# Antibody mutations at the surface of POP5

The antibody Fv covers a mixed surface on flowering-plant POP5, a protein subunit of ribonucleases P and MRP. The patch takes in a loop running into a helix, a strand and its adjoining turn, and part of a helix near the C-terminus.

Target sequence: MVFKNRYMVMEVFMNPNREQASGDSIIITQFNISNAIKDSIMVNFGECGLAASLGSFQVKYVNPITNVCIIRASREEHEKVWASITMVRSIGNFPVVFNLLDLSGTYKSNEIVTLVQEIYRLLKPPH

Starting design: VH: QVQLVQSGAEVKKPGASVKVSCKAFGYTDNPYIIHWVRQAPGQGLEWVGWIIPSKGSTNYAQKFQGRVTMTRDTSISTAYMELSRLRSDDTAVYYCARNKLPGYYIAIWGQGTMVTVSS VL: DIQMTQSPSSVSASVGDRVTIACRASESIDKYLNWYQQRPGKAPQLLIYAASNLQSGVPSRFSGSGSGTDFTLTINSLQPEDFATYYCQQAYNGPFTFGGGTKLEIK

Predicted starting complex, target first:
């Protein structure tokens, strides 16, 4: 069976900047993740590229505790969307890097919750 | 079942600071987010900010930037909101509330803490 | 900041009536809108999340609809316990702002 969609489980790494800790830290949201990716698609693939991707593009999950998000794109568009995500350099003027943790053809909410909890345990400092 | 219990009412003079505590009880294995929301007498709800207790990360509404500090002590499952340089229009009930994921919606509220600022 | 406008500011209604409360966002918030009920002297309680999903334990007479900028909360067949103040809140981007509230009073 060939799945129509791809679900990219991404981790967002943020540049630690203790000099701007006066409430300037960025917390990821549906808005700023979606906006950053759409802007990157626009910059790298133009209006036509963005329009082609919008029909399948969706931010399915954002967890500001683990900095994990899940982005859906069609099988046909997912490579362009993935490339665009890796080219995102900032969210709200904060330097970031996206890292792919997993790529899947299906989205199952209870499996996603389990995966996020597993990632949280692995990313949690040992103290 | 999670429950949030806040510290008692405070009466302060203008220019002082107040620190409100919010202790979580019950099952807390899952990470959570604590919002702070205030309500002046007879007025609506106003979002002050939030803290992610496991990370210490905070975000504040612009109106409170520079006057509010949100902290936590994870060893006792407690979050704090400190508001400085109080003025009479800071008189309000201050609520802490727990965010349930996925999404940003508040399923569990504390009982509220009345902070009265008067000369 | 995303501004949330509720209308009306107050409504008088009788038990058994249908009431509709509107909430408008200053920019698109997709479906990321919550509804809360607050009884006098009590903390708010979640009714609806993500525009249309009922929180566990909320009676089916409550329903929410809308997306983008225009949202409604509908209460079918009002009960005596429904006389309270209702708030919408956008959950799309911080600060997570509330509407001004709608007070529902018994006629």
């Amino acid at each position: 069976m060939v799945f129509k969609n791809r679900y990219m489980v991404m981790e967002v790494f943020m540049n630690p900047n203790r000099e701007q800790a006066s409430g300037d830290s960025i917390i990821i949201t549906q808005f700023n993740i979606s906006n950053a990716i759409k802007d990157s698609i626009m910059v790298n693939f133009g209006e036509c590229g963005l329009a082609a991707s919008l029909g399948s593009f969706q931010v399915k999950y954002v967890n500001p505790i683990t900095n994990v998000c899940i982005i859906r794109a069609s099988r046909e568009e997912h490579e362009k969307v993935w490339a665009s995500i890796t080219m995102v350099r900032s969210i709200g003027n904060f330097p970031v890097v996206f890292n792919l943790l997993d790529l899947s053809g299906t989205y199952k909410s209870n499996e996603i919750v389990t995966l996020v909890q597993e990632i949280y345990r692995l990313l949690k400092p040992p103290h | 079942q999670v429950q949030l219990v806040q510290s008692g009412a405070e009466v302060k003079k203008p220019g002082a600071s107040v620190k409100v505590s919010c202790k979580a009880f019950g099952y807390t294995d899952n990470p959570y987010i604590i919002h702070w929301v205030r309500q002046a007498p007879g007025q609506g709800l106003e979002w002050v900010g939030w803290i992610i207790p496991s990370k210490g990360s905070t975000n504040y509404a612009q109106k409170f930037q520079g006057r509010v500090t949100m902290t936590r002590d994870t060893s006792i499952s407690t979050a704090y909101m400190e508001l400085s340089r109080l003025r009479s229009d800071d008189t309000a009930v201050y609520y802490c509330a727990r965010n349930k994921l996925p999404g940003y919606y508040i399923a569990i509220w504390g009982q509220g803490t009345m902070v009265t600022v008067s000369s | 900041d995303i501004q949330m406008t509720q209308s009306p500011s107050s409504v008088s209604a009788s038990v058994g009536d249908r009431v509709t409360i509107a909430c408008r966002a200053s920019e698109s918030i997709d479906k990321y809108l919550n509804w809360y009920q607050q009884r006098p002297g009590k903390a708010p309680q979640l009714l609806i999340y993500a525009a249309s999903n009922l929180q566990s334990g909320v009676p089916s007479r409550f329903s929410g609809s809308g997306s983008g900028t225009d949202f409604t909360l509908t209460i079918n067949s009002l009960q005596p316990e429904d006389f309270a103040t209702y708030y919408c809140q956008q959950a799309y981007n911080g600060p997570f702002t509330f509407g001004g509230g709608t007070k529902l009073e018994i006629k």

All structures and binding changes here come from a model's predictions, with nothing measured. Numbering is sequential along each chain; antibody residues are marked heavy or light, and the rest belong to POP5.

## Trial 1

Mutating heavy tyrosine 32 to leucine lowers predicted affinity. The tyrosine only grazes Ile65, and the variant cannot be placed reliably. So slight a contact hardly explains the loss; perhaps the ring supports its own loop.

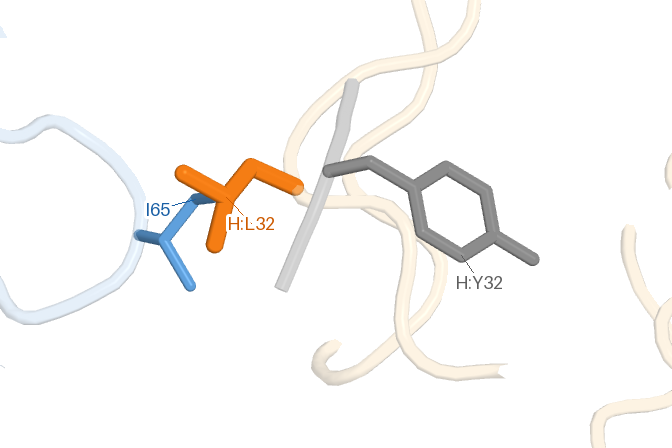
Heavy tyrosine 32 (gray) to leucine (orange), overlaid on the earlier pose beside target Ile65 (blue). In every panel, a dashed line is a polar contact in that particular model; the text follows the consensus of the predictions, so the two can differ.

## Trial 2

With light asparagine 93 changed to proline, predicted affinity is lower. The asparagine hydrogen-bonds to Thr29 and rests against Phe31. The variant's pose is uncertain, but proline lacks a polar side chain and may also distort the loop.

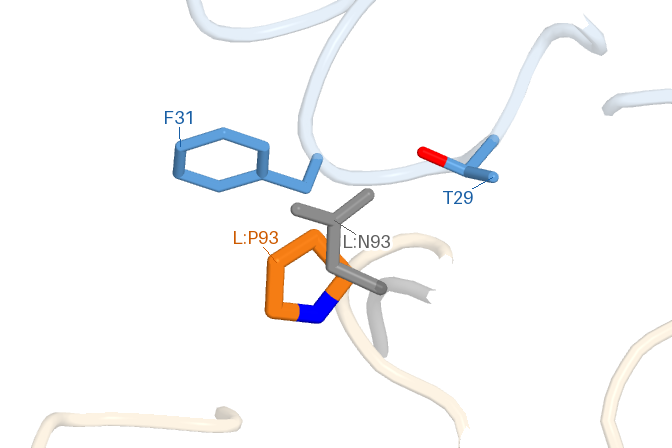
Light asparagine 93 to proline, overlaid on the earlier pose near Thr29 and Phe31.

## Trial 3

Heavy lysine 55 to tryptophan gives lower predicted affinity. The lysine lies against Ile65 and hydrogen-bonds to the backbone of Pro64 and Ile65. No dependable pose emerges for tryptophan, whose rigid ring probably cannot reproduce those bonds.

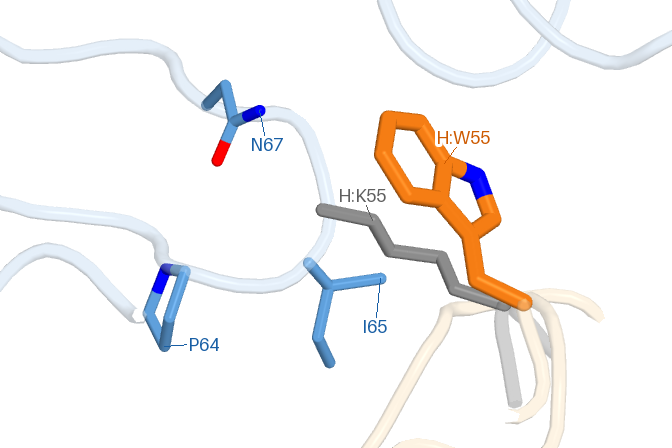
Heavy lysine 55 to tryptophan, overlaid on the earlier pose near Pro64, Ile65 and Asn67.

## Trial 4

Light phenylalanine 96 goes to serine, and predicted affinity drops. The phenylalanine merely brushes Thr29, and the variant's placement is unresolved. Target contacts say little here, though the ring may brace the junction of the two chains.

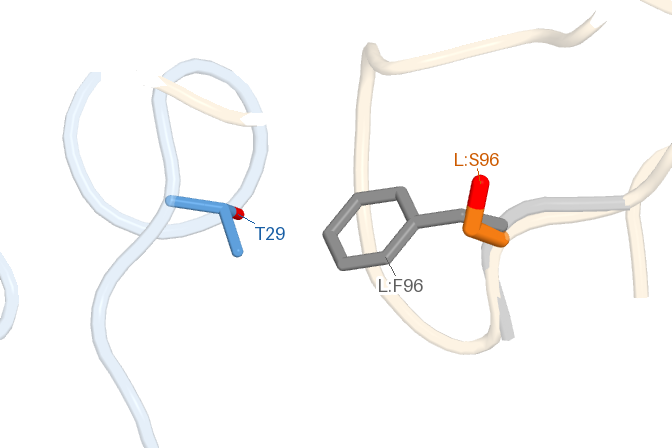
Light phenylalanine 96 to serine, overlaid on the earlier pose near Thr29.

## Trial 5

Together, heavy proline 102 to arginine and light tyrosine 32 to lysine lower predicted affinity. The proline sits against Tyr61, while the tyrosine both contacts and hydrogen-bonds to Gln30. Trading either ring for a flexible cation could be responsible, and there is no trustworthy pose to consult. The starting sequence remains the working design.

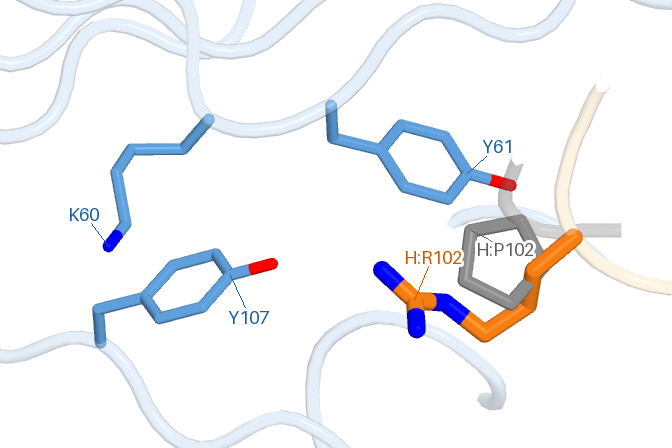
Heavy proline 102 to arginine, overlaid on the earlier pose near Lys60, Tyr61 and Tyr107.

## Trial 6

Light lysine 31 to glutamate, with light asparagine 93 to aspartate, raises predicted affinity, and both enter the working design. Where the lysine had no stable contact, glutamate hydrogen-bonds to Gln58. Aspartate preserves the Thr29 bond and Phe31 packing. Meanwhile, light Tyr32 shifts its hydrogen bond from Gln30 to the Val59 backbone, and heavy Asn59 leaves Ile27. Reversing a charge near Lys60 plausibly helps, but neither mutation is tested alone.

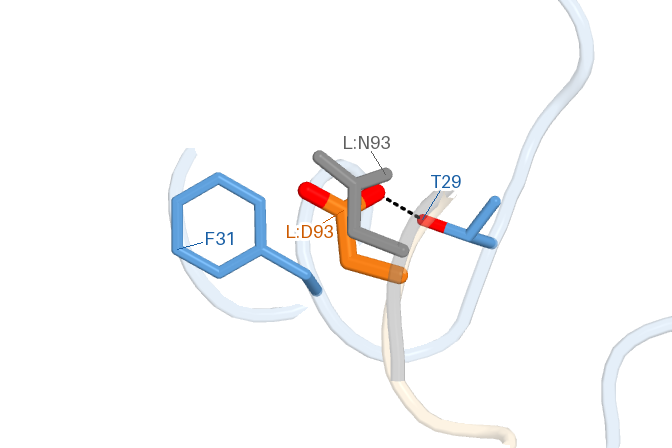
Light asparagine 93 to aspartate, with Thr29 and Phe31.

## Trial 7

After light tyrosine 32 is changed to phenylalanine, predicted affinity is higher, and the mutation is kept. Removing the hydroxyl sacrifices the Val59 backbone bond, but the ring now lies against Lys60 as well as Gln30. Heavy Pro102 also gains contact with Val113, and light Asp30 with Gln58. Packing apparently matters more here than that hydrogen bond.

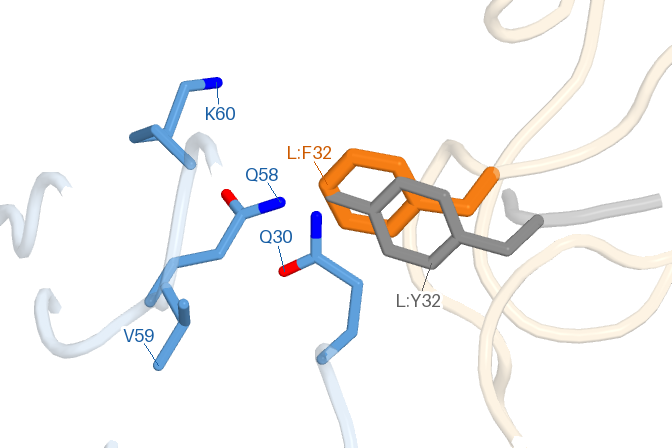
Light tyrosine 32 to phenylalanine, with Gln30, Gln58, Val59 and Lys60.

## Trial 8

Light aspartate 93 to histidine leaves predicted affinity lower than the working design's. Histidine still meets Phe31 but loses the Thr29 bond, and neighbouring light Tyr92 loses its backbone bond to Gln30. A new bond from the heavy Asp29 backbone to Lys124 seems insufficient compensation.

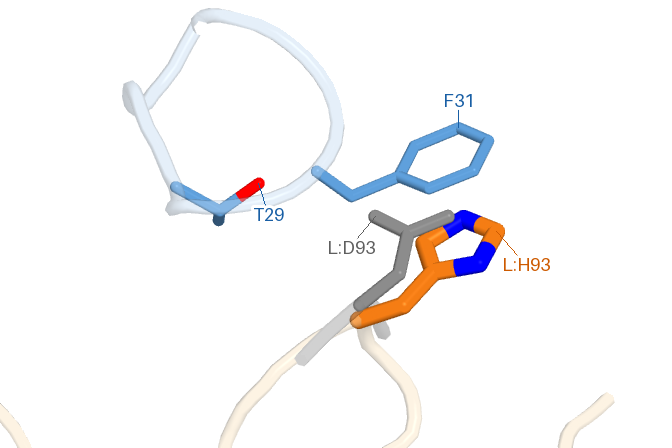
Light aspartate 93 to histidine, with Thr29 and Phe31.

## Trial 9

Pairing heavy lysine 55 to valine with light aspartate 30 to phenylalanine makes predicted affinity far lower. The lysine bonds to the Pro64 and Ile65 backbone, and the aspartate leans on Gln58. The variant has no reliable placement. Valine's side chain cannot make those bonds, though the added ring may also be costly.

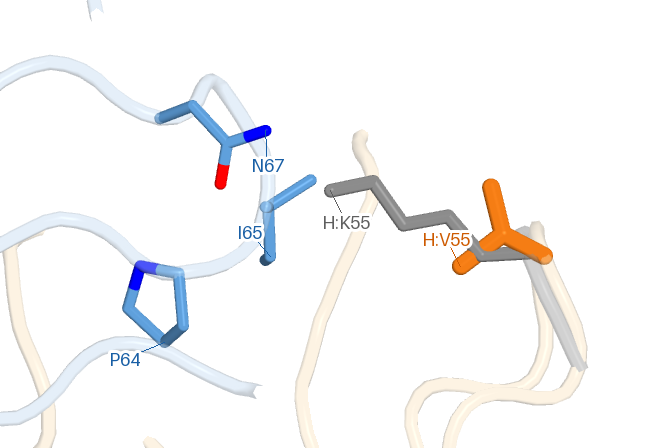
Heavy lysine 55 to valine, overlaid on the earlier pose near Pro64, Ile65 and Asn67.

## Trial 10

Heavy serine 57 goes to alanine and light tyrosine 92 to asparagine; predicted affinity falls steeply. Alanine retains the serine's contact with Ile27. Asparagine keeps the backbone bonds to Gln30 and Phe31 but loses the ring's packing against both. That missing surface is the likelier cause, although the pairing leaves it unproven.

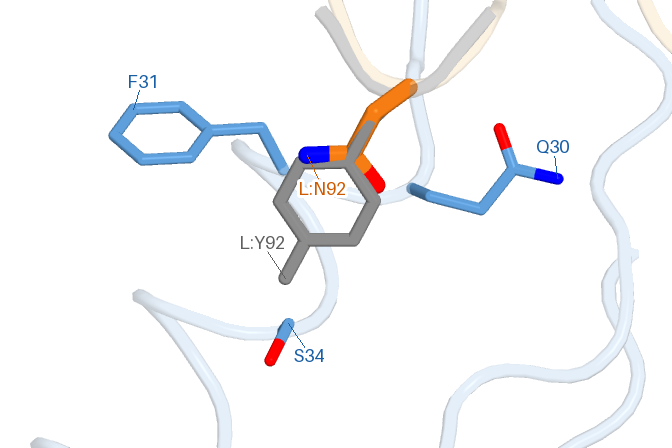
Light tyrosine 92 to asparagine, with Gln30, Phe31 and Ser34.

## Trial 11

For heavy tyrosine 32 to valine plus light aspartate 93 to alanine, predicted affinity is much lower. The tyrosine skims Ile65, while the aspartate bonds to Thr29 and touches Phe31. The new contacts are uncertain, but alanine has no polar group to offer Thr29. Both positions have suffered from single mutations, so either could contribute.

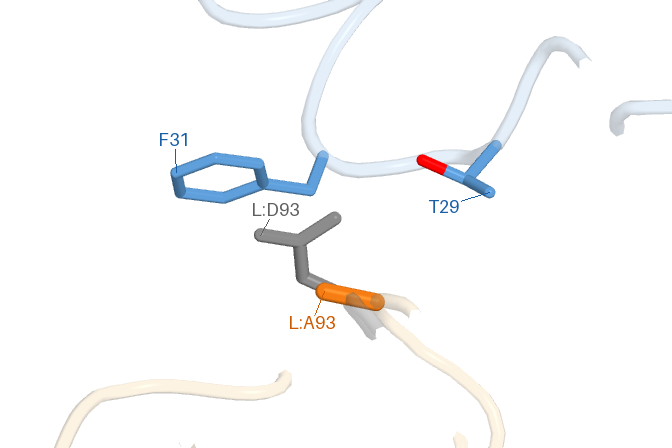
Light aspartate 93 to alanine, with Thr29 and Phe31.

## Trial 12

Heavy serine 54 to glutamate and heavy proline 102 to lysine leave predicted affinity essentially unchanged. The serine scarcely reaches Ile65, whereas glutamate hydrogen-bonds to Tyr120. Lysine reduces the proline's packing against Tyr61 and Val113 to glancing contact. The gain and loss may cancel, and neither mutation is kept.

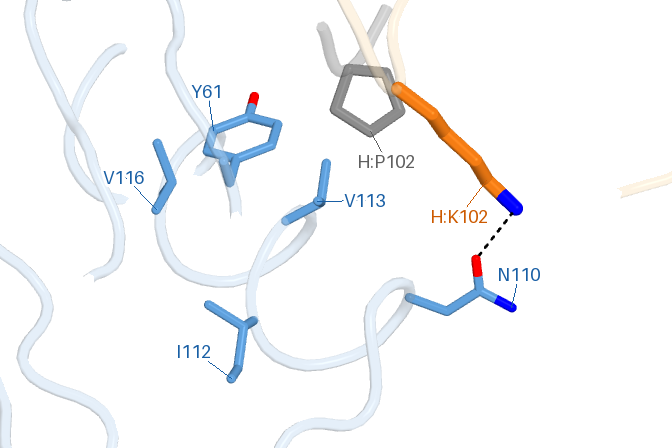
Heavy proline 102 to lysine, with nearby residues including Tyr61 and Val113.

## Trial 13

Combining heavy threonine 58 to alanine with heavy tyrosine 104 to proline yields higher predicted affinity, so both join the working design. Alanine, like threonine, only brushes Ile27. Proline gives up the tyrosine's packing against Val62 and Pro64 without finding a lasting partner, and heavy Pro102 stops packing against Tyr61. The contacts do not explain the improvement; proline might stiffen the loop in a useful shape.

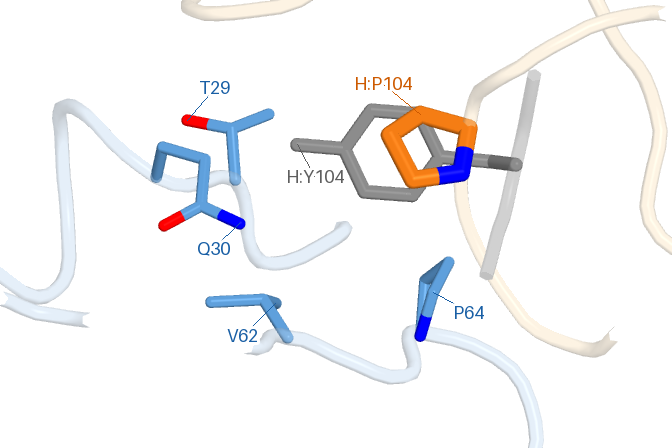
Heavy tyrosine 104 to proline, with Thr29, Gln30, Val62 and Pro64.

## Trial 14

Heavy isoleucine 33 to tryptophan, alongside heavy serine 57 to tryptophan, sharply lowers predicted affinity. The first tryptophan maintains contact with Pro64 and Ile65. The second still meets Ile27 but replaces the serine's hydrogen bond to Ser25 with packing. Across the interface, light Tyr92 loses its backbone bond to Gln30, suggesting that the added bulk shifts the antibody.

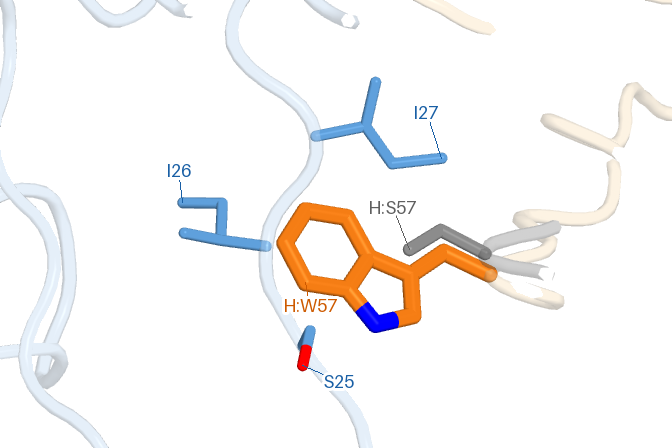
Heavy serine 57 to tryptophan, with Ser25, Ile26 and Ile27.

## What POP5 wants from a binder

The best design comes from trial 13, with predicted affinity far higher than at the start. It carries light Glu31, Phe32 and Asp93, and heavy Ala58 and Pro104.

Final design: VH: QVQLVQSGAEVKKPGASVKVSCKAFGYTDNPYIIHWVRQAPGQGLEWVGWIIPSKGSANYAQKFQGRVTMTRDTSISTAYMELSRLRSDDTAVYYCARNKLPGPYIAIWGQGTMVTVSS VL: DIQMTQSPSSVSASVGDRVTIACRASESIDEFLNWYQQRPGKAPQLLIYAASNLQSGVPSRFSGSGSGTDFTLTINSLQPEDFATYYCQQAYDGPFTFGGGTKLEIK

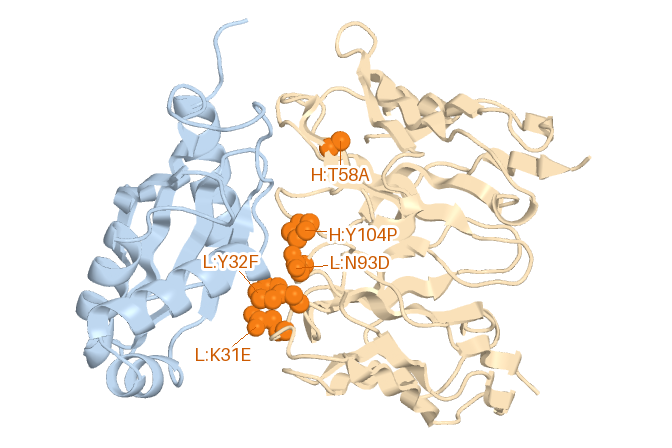
The final complex, with POP5 pale blue, the antibody pale orange and side chains that differ from the start as orange spheres.

On the light chain, the predictions favor aromatic rings flanked by acidic side chains. Light Tyr92 covers Gln30 and Phe31 while bonding to their backbone, and light Phe32 rests against Gln30 and Lys60. Light position 93 suits a short hydrogen-bonding partner for Thr29. Light Glu31 bonds to Gln58 and, in the final model, forms a salt bridge with Lys60.

On the heavy chain, they favor a hydrophobic surface over Ile27, Pro64 and Ile65, supplied by heavy Pro31, Ile33, Trp50 and Ile52. Beside it, the long donor heavy Lys55 reaches the Pro64 and Ile65 backbone, and the small heavy Ser57 bonds to Ser25. Heavy Leu101 meets Val113, and the heavy Pro102 backbone bonds to Tyr61.

The predictions argue against replacing heavy Lys55 with a hydrophobic residue, putting proline or histidine at light 93, or crowding heavy 33 and 57 together with tryptophans. They also favor keeping the rings of heavy Tyr32 and light Phe96, however little these touch the target.